Mutations in an antibody Fv against a ribbon-helix-helix protein

The target is a ribbon-helix-helix domain-containing protein from Hyphomicrobiales, its residues written without a prefix: MTVKRSLSIRGHRTSITLEEAFWRRLNALARERSITTAELVAEIDGARDAKVNLSSALRVHLLEEALERQKDESGSRDRDPL

The starting Fv has heavy (H:) and light (L:) chains, each numbered sequentially: VH: QVQLKESGPGLVAPSQSLSITCTVSGFLLSQRYINWVRQPPGKGLEWLGMIELFGFTIYNSALKSRLSISKDNSKSQVFLKMNSLHTDDTARYYCARQQADVFFYWGQGTTLTVSS VL: DIQMTQSPASLSASVGETVTITCRASGNINKRVAWYQQKQGKSPQLLVYYAGNLADGVPSRFSGSGSGTQYSLKINSLQPEDFGSYYCQHLRVLGTTFGGGTKLEIK

The predicted pose of the binder on its target:
Amino acid sequence: MTVKRSLSIRGHRTSITLEEAFWRRLNALARERSITTAELVAEIDGARDAKVNLSSALRVHLLEEALERQKDESGSRDRDPL
Amino acid sequence: QVQLKESGPGLVAPSQSLSITCTVSGFLLSQRYINWVRQPPGKGLEWLGMIELFGFTIYNSALKSRLSISKDNSKSQVFLKMNSLHTDDTARYYCARQQADVFFYWGQGTTLTVSS
Amino acid sequence: DIQMTQSPASLSASVGETVTITCRASGNINKRVAWYQQKQGKSPQLLVYYAGNLADGVPSRFSGSGSGTQYSLKINSLQPEDFGSYYCQHLRVLGTTFGGGTKLEIK
Repeated sequence: MTVKRSLSIRGHRTSITLEEAFWRRLNALARERSITTAELVAEIDGARDAKVNLSSALRVHLLEEALERQKDESGSRDRDPL
Repeated sequence: QVQLKESGPGLVAPSQSLSITCTVSGFLLSQRYINWVRQPPGKGLEWLGMIELFGFTIYNSALKSRLSISKDNSKSQVFLKMNSLHTDDTARYYCARQQADVFFYWGQGTTLTVSS
Repeated sequence: DIQMTQSPASLSASVGETVTITCRASGNINKRVAWYQQKQGKSPQLLVYYAGNLADGVPSRFSGSGSGTQYSLKINSLQPEDFGSYYCQHLRVLGTTFGGGTKLEIK
């Protein structure tokens, strides 16, 4: 089920629609990074290609972050600050 | 062991293009973000841009029109291109591995001189 | 974008002294700051991340602190190998900004 939410992004009201699992992961990622969800969304919005809608950019970013957490195949221990 | 090594042309004429390669080992490019940073002689660090796991790129806004970052995961290589070079682009160029926002591993850097 | 104003630009100190380098952000960065050391002719090396976490292998005489807009790197009992340049960095998920740097010279 998708949930529509309105956020203030760089002084503008922006609506995003995400499946609840993505919304929960977005909030968790923001907490892990010690920023608000609105700040995290603003960072992703500012970095995205203008052709990609914001909800799609958020889902893609959350997938990349999940993959980035995997350990190196070399067996090196990466630091996890959180 | 995680390693990054930059290689480039060393000397390039103004108005030409730069191409620098970052070759990595000890990890998969499909699992880590790579950033480019430069340092003009005697000056501070300047972030240039980054490439995400799926190849999306983010650039320093002041340089965006001249920069292109790409990679080849199968060759363990990340590429930095910069067009329309000026003498102010003379610097040491680094690639760095990002994880959780932090740059834990850096290459040794390669020096580019832009001169006639 | 957040600007990182680092001070002092240069600093001279004797072995055994305690020095503090500061970094001010143009807005609240919620401890999202890292500190790097760069010795002459070498690449930067991580010292501190998320304001106060010491990277592996970094001597305990280094420490980071701060909150909001004000952050500091402190070096207790300065050693000859500590001379070089120091940089703060604003940690962002996508993209980043460095402070202008501090050159530490040992008397």

All structures and outcomes described here are computed predictions, not experimental measurements.

The first candidate mutates H:phenylalanine 104 to valine and L:leucine 94 to proline, which is predicted to destabilize the complex. In the starting design, H:Phe104 has no stable target contact, whereas L:Leu94 rests against Ile44, Ala47 and His61. The mutant cannot be placed reliably on the target. Proline may compromise that largely hydrophobic contact, but the two mutations are not separable here. The starting design remains the baseline.

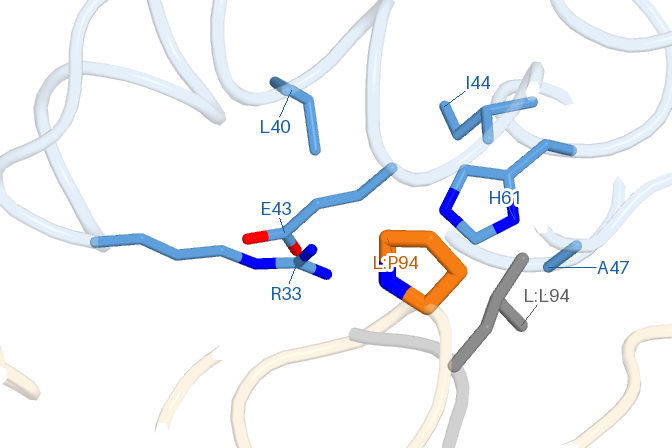
L:leucine 94 to proline is shown with the old side chain gray, the new one orange and target residues, including Ile44, Ala47 and His61, blue. The close-ups each come from a single predicted structure, whose polar contacts are dashed; the description keeps to bonds found in a majority of the models.

A candidate carrying H:glutamine 99 to arginine and L:arginine 92 to glycine underperforms the baseline in predicted binding. H:Gln99 originally lies against Asp78, and L:Arg92 forms a salt bridge with Glu43. Glycine cannot supply that charge pair, a plausible cost, although the mutant's binding mode is too uncertain to confirm it.

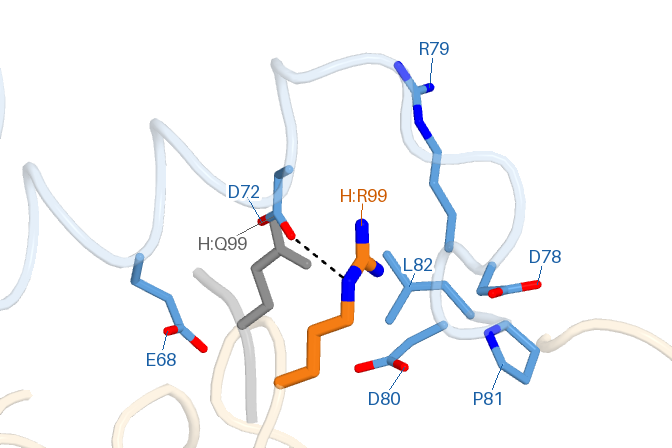
H:glutamine 99 to arginine appears with target Glu68, Asp72, Asp78 and Asp80.

Once H:phenylalanine 27 to arginine and H:arginine 97 to leucine are in the sequence, affinity is expected to be lower. H:Phe27 only grazes Asp72 in the baseline, while H:Arg97 pairs with both Asp72 and Asp78. No dependable structure emerges, but leucine necessarily forfeits those salt bridges, and the new arginine apparently does not compensate.

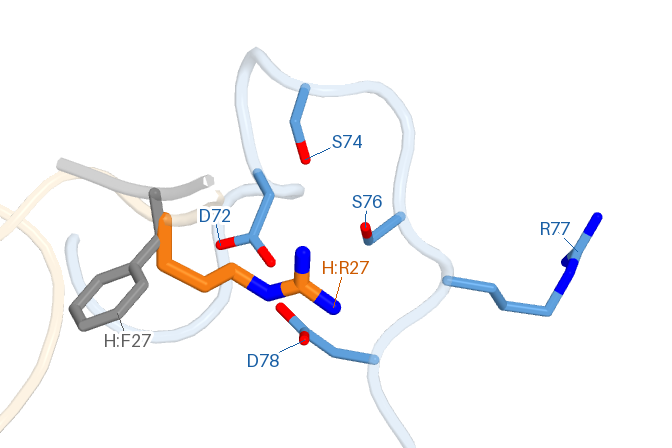
H:phenylalanine 27 to arginine is superimposed on the baseline pose beside target Asp72, Arg77 and Asp78.

With H:phenylalanine 104 to aspartate alone, modelled binding is impaired. The contacts do not explain this, since the phenylalanine has no persistent target partner and the mutant's position is unresolved. A charge here may disturb the packing that supports the third heavy-chain loop.

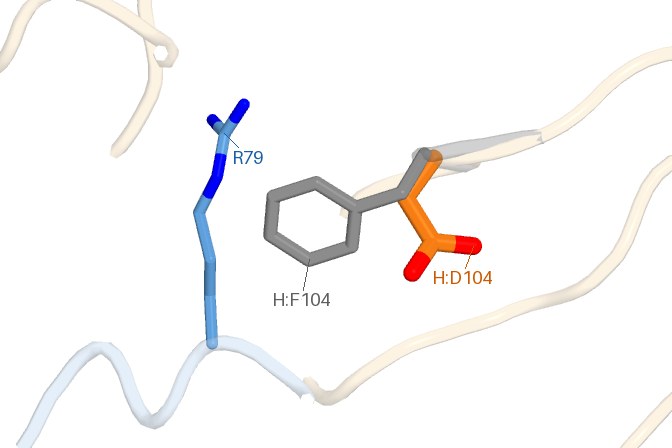
H:phenylalanine 104 to aspartate is overlaid on the baseline pose with target Arg79.

The complex bearing L:tyrosine 50 to glutamate and L:leucine 94 to proline is likely looser than the baseline. L:Tyr50 brushes Arg33, which glutamate could in principle attract, but no trustworthy arrangement is obtained. The recurrence of proline suggests that the leucine's packing against Ile44, Ala47 and His61 matters, though neither candidate isolates it.

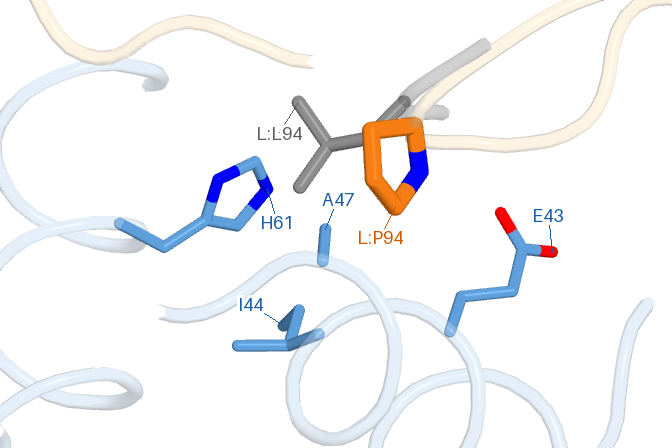
L:leucine 94 to proline is laid onto the baseline pose among target Glu43, Ile44, Ala47 and His61.

Mutating H:alanine 100 to leucine and H:phenylalanine 104 to tyrosine is computed to destabilize the complex. H:Ala100 makes marginal contact with Arg33 and Glu68, and H:Phe104 makes no steady contact. Leucine might crowd the site, or the added hydroxyl might be poorly accommodated; without a credible docked structure, both remain conjecture.

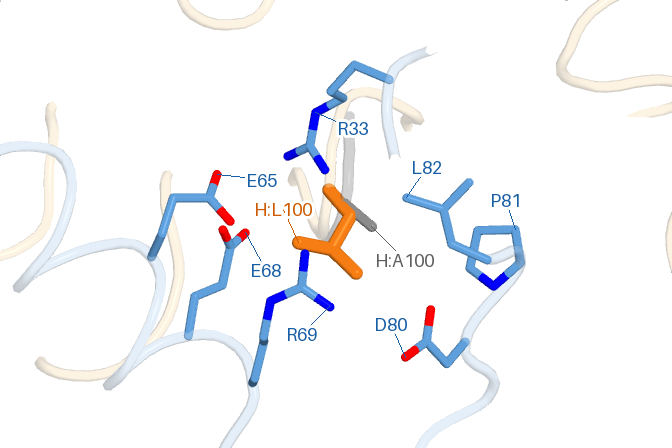
H:alanine 100 to leucine is drawn with target Arg33, Glu65, Glu68 and Arg69.

The candidate with H:glutamine 98 to arginine and L:tyrosine 49 to glutamate outperforms the baseline in predicted binding. Where H:Gln98 scarcely reaches Glu68, H:Arg98 forms salt bridges with Glu65 and Glu68, despite approaching the like-charged Arg33. In the framework, L:Glu49 pairs with Arg77, whereas the tyrosine has no regular partner. The binder shifts, bringing H:Gln31 and H:Arg32 to the Arg69 backbone, while H:Arg32 releases Glu68 and Asp78. Better charge complementarity probably underlies the gain, and both mutations enter the baseline.

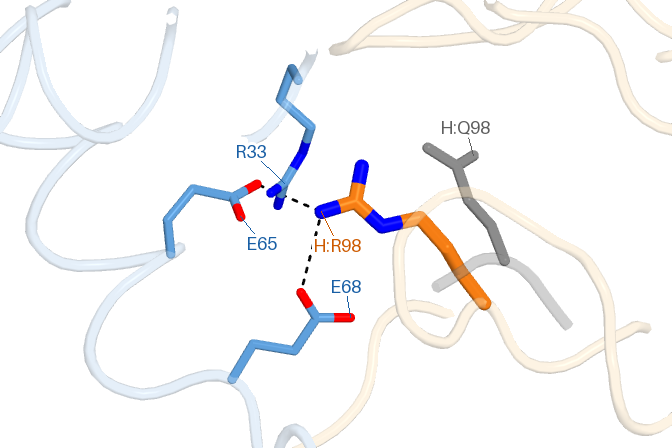
H:glutamine 98 to arginine is shown with target Arg33, Glu65 and Glu68.

After mutation of H:arginine 32 to tryptophan and L:leucine 94 to glutamine, expected affinity is far lower. In the baseline, H:Arg32 hydrogen-bonds to the backbones of Arg69 and Lys71 and pairs with Glu73. L:Leu94 contacts Ile44 and His61, and its backbone bonds to Glu43. The mutant has no well-defined placement. Tryptophan cannot reproduce arginine's polar network, and glutamine makes a hydrophobic contact polar, so either could be responsible.

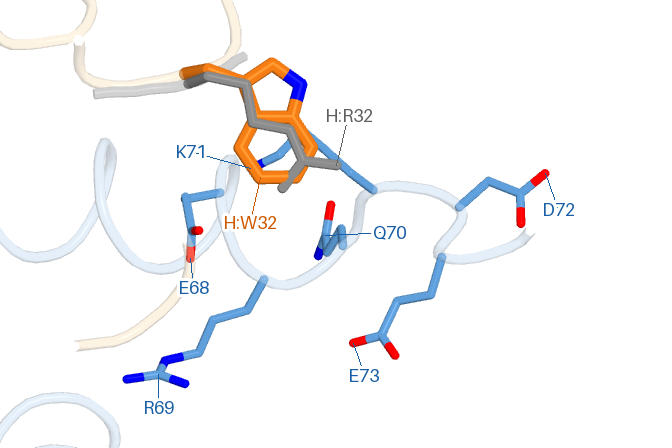
H:arginine 32 to tryptophan appears beside the target segment from Glu68 to Glu73.

Under H:glutamate 52 to arginine, predicted binding is improved. H:Glu52 presses a negative charge against Glu64, whereas H:Arg52 keeps the packing and forms a salt bridge. Elsewhere, H:Gln31 leaves Arg69, and H:Arg32 trades its bond to the Arg69 backbone for bonds to those of Glu68 and Gln70, also pairing with Asp72. The gain belongs to this single mutation, most simply because repulsion becomes attraction, and it is carried forward.

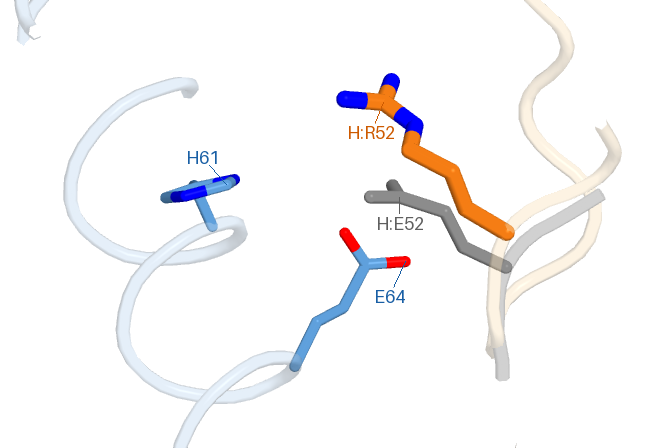
H:glutamate 52 to arginine is drawn with target His61 and Glu64.

The complex with H:isoleucine 58 to leucine and H:tyrosine 105 to glycine is likely about as tight as the baseline. H:Leu58 retains the isoleucine's contact with Ala47. Glycine gives up the tyrosine's hydrogen bond to the Asp78 backbone, and L:Leu94 slips off Ile44. These losses seem tolerable in this combination, but the baseline is kept.

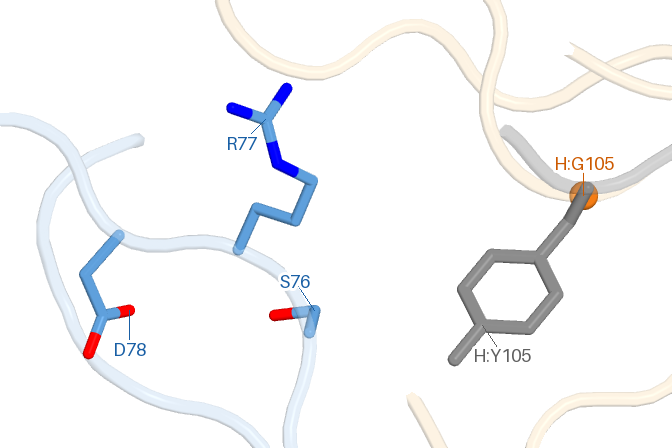
H:tyrosine 105 to glycine is shown with target Ser76, Arg77 and Asp78.

Combining H:leucine 53 to tyrosine with L:arginine 92 to glutamate is predicted to destabilize the complex severely. H:Leu53 sits against Glu64 and Leu67, its backbone bonded to Glu64, while L:Arg92 now only skims Glu43. Tyrosine may be too bulky for this helical surface, and glutamate may repel Glu43, but the mutant yields no reliable geometry to test either idea.

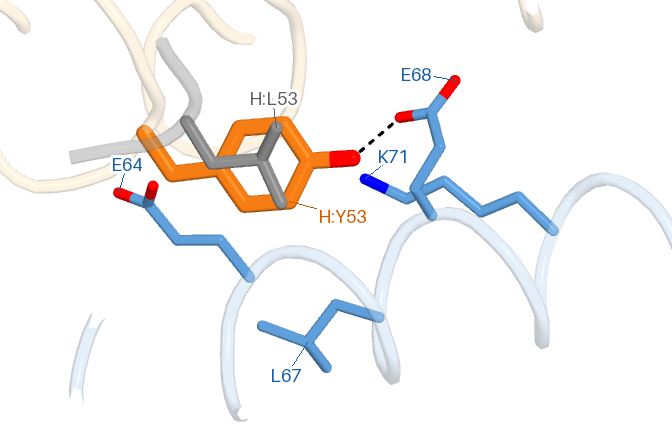
H:leucine 53 to tyrosine appears with target Glu64, Leu67, Glu68 and Lys71.

A candidate carrying H:glutamine 99 to lysine and H:phenylalanine 104 to leucine roughly matches the baseline in modelled binding. H:Lys99 exchanges faint contacts with Glu68 and Arg77 for packing against Asp78 and a salt bridge with Asp80. H:Phe104 by now lies along Arg77, Asp78 and Arg79, whereas leucine merely grazes Asp80. The binder repositions, turning H:Arg32 toward Lys71 and Glu73. Gains and losses may cancel, and neither mutation is retained.

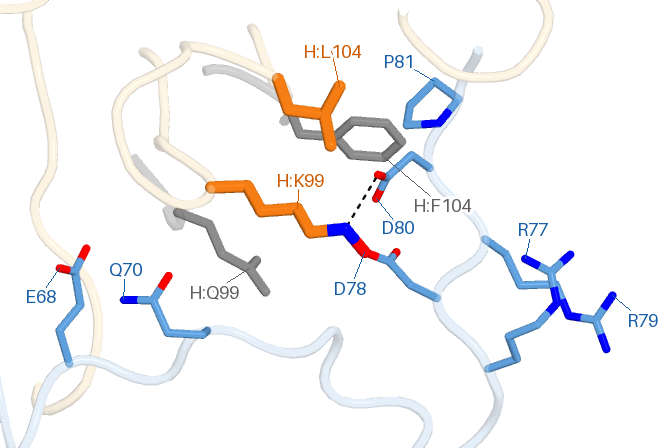
H:glutamine 99 to lysine and H:phenylalanine 104 to leucine are drawn with target Glu68 and Arg77 through Pro81.

With H:aspartate 101 to lysine and L:asparagine 30 to aspartate in place, computed affinity is lower. H:Asp101 forms a salt bridge with Arg33; lysine reaches Glu65 instead but stays against Arg33, now as a like charge. The light-chain position makes only weak contacts, including Ser34, before and after. Repulsion from Arg33 is a reasonable explanation, although the binder also shifts and H:Phe104 loses Arg79.

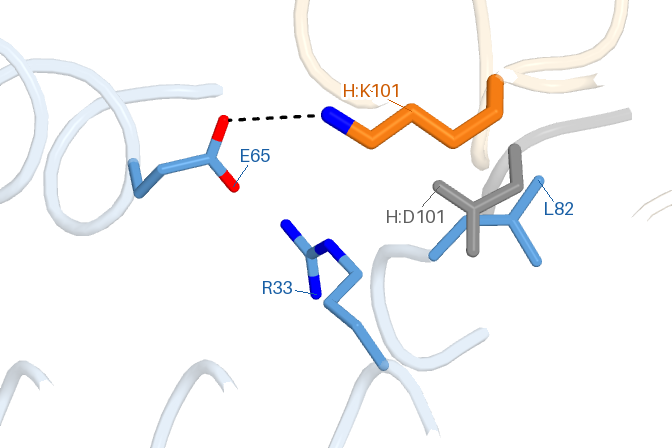
H:aspartate 101 to lysine is shown with target Arg33, Glu65 and Leu82.

Under H:arginine 52 to glutamate and H:phenylalanine 56 to alanine, predicted binding is impaired. The reversion replaces the Glu64 salt bridge with two adjacent negative charges, and alanine removes the phenylalanine's slight contacts with Val60 and Glu64. The earlier single mutation implicates the charge reversal, leaving the alanine's contribution unknown.

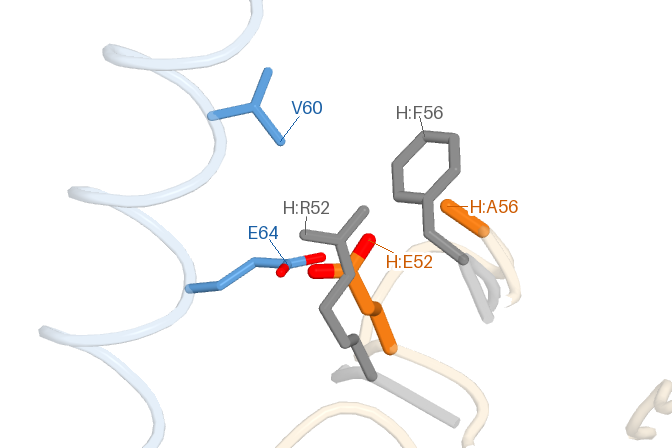
H:arginine 52 to glutamate and H:phenylalanine 56 to alanine appear with target Val60 and Glu64.

The complex bearing H:glutamine 31 to asparagine and H:leucine 53 to isoleucine is likely tighter than the baseline. H:Gln31 brushes Leu67, Glu68, Gln70 and Lys71, whereas the shorter asparagine settles against Gln70. H:Ile53 preserves the leucine's interactions with Glu64 and Leu67 and adds packing against Glu68. The close approach of like charges between L:Arg32 and target Arg33 also disappears. These conservative mutations may refine the fit, and they are adopted together.

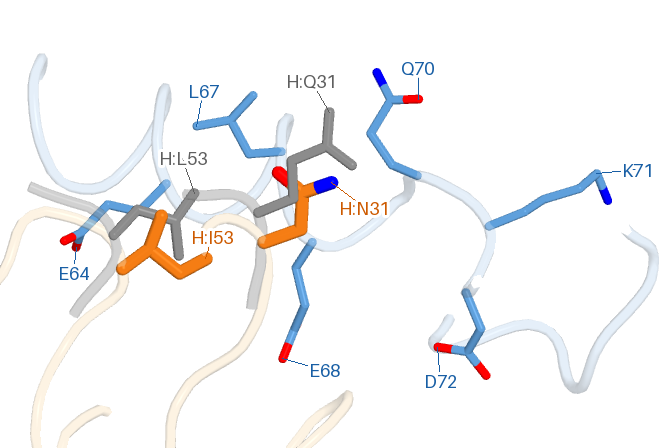
H:leucine 53 to isoleucine and H:glutamine 31 to asparagine are drawn with target Glu64, Leu67, Glu68 and Gln70.

The best design overall carries H:Asn31, H:Arg52, H:Ile53, H:Arg98 and L:Glu49, and is predicted to bind far better than the starting Fv, with a confidently modelled interface: VH: QVQLKESGPGLVAPSQSLSITCTVSGFLLSNRYINWVRQPPGKGLEWLGMIRIFGFTIYNSALKSRLSISKDNSKSQVFLKMNSLHTDDTARYYCARRQADVFFYWGQGTTLTVSS VL: DIQMTQSPASLSASVGETVTITCRASGNINKRVAWYQQKQGKSPQLLVEYAGNLADGVPSRFSGSGSGTQYSLKINSLQPEDFGSYYCQHLRVLGTTFGGGTKLEIK

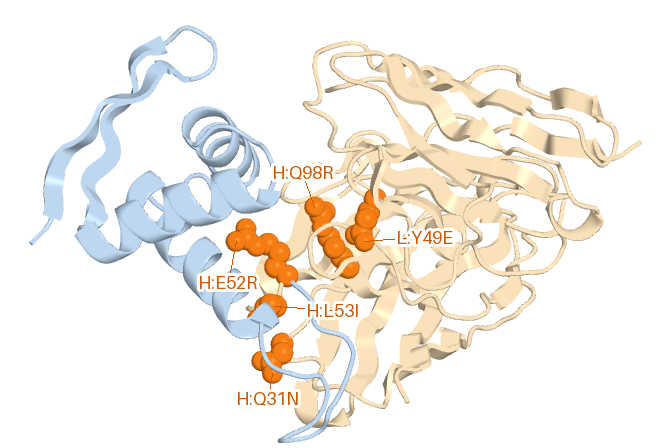
The whole final complex shows the target in pale blue, the binder in pale orange and the mutated side chains as orange spheres.

Against this target, the predictions favor charges matched to local partners. The acidic helix calls most clearly for H:Arg52 opposite Glu64, with H:Tyr33 hydrogen-bonding to Glu65, while H:Arg32 and H:Arg97 meet Asp72 in the following loop. The basic Arg33 instead suits an acid, H:Asp101. H:Arg98 and L:Glu49 are favored as a pair, although their salt bridges are not evident in the final interface.

The predictions also favor hydrophobic packing along the helices: branched aliphatic H:Ile53 against Leu67, aromatic H:Phe54 across Val60, Leu63 and Leu67, L:Val93 against Leu40, and L:Leu94 against His61. A small amide, H:Asn31, suits Gln70. Acids in place of H:Arg52 or H:Phe104 are disfavored individually. On the weaker evidence of paired mutations, the predictions also argue against tyrosine in place of H:Ile53, lysine in place of H:Asp101, proline or glutamine in place of L:Leu94, and removal of H:Arg32, H:Arg97 or L:Arg92.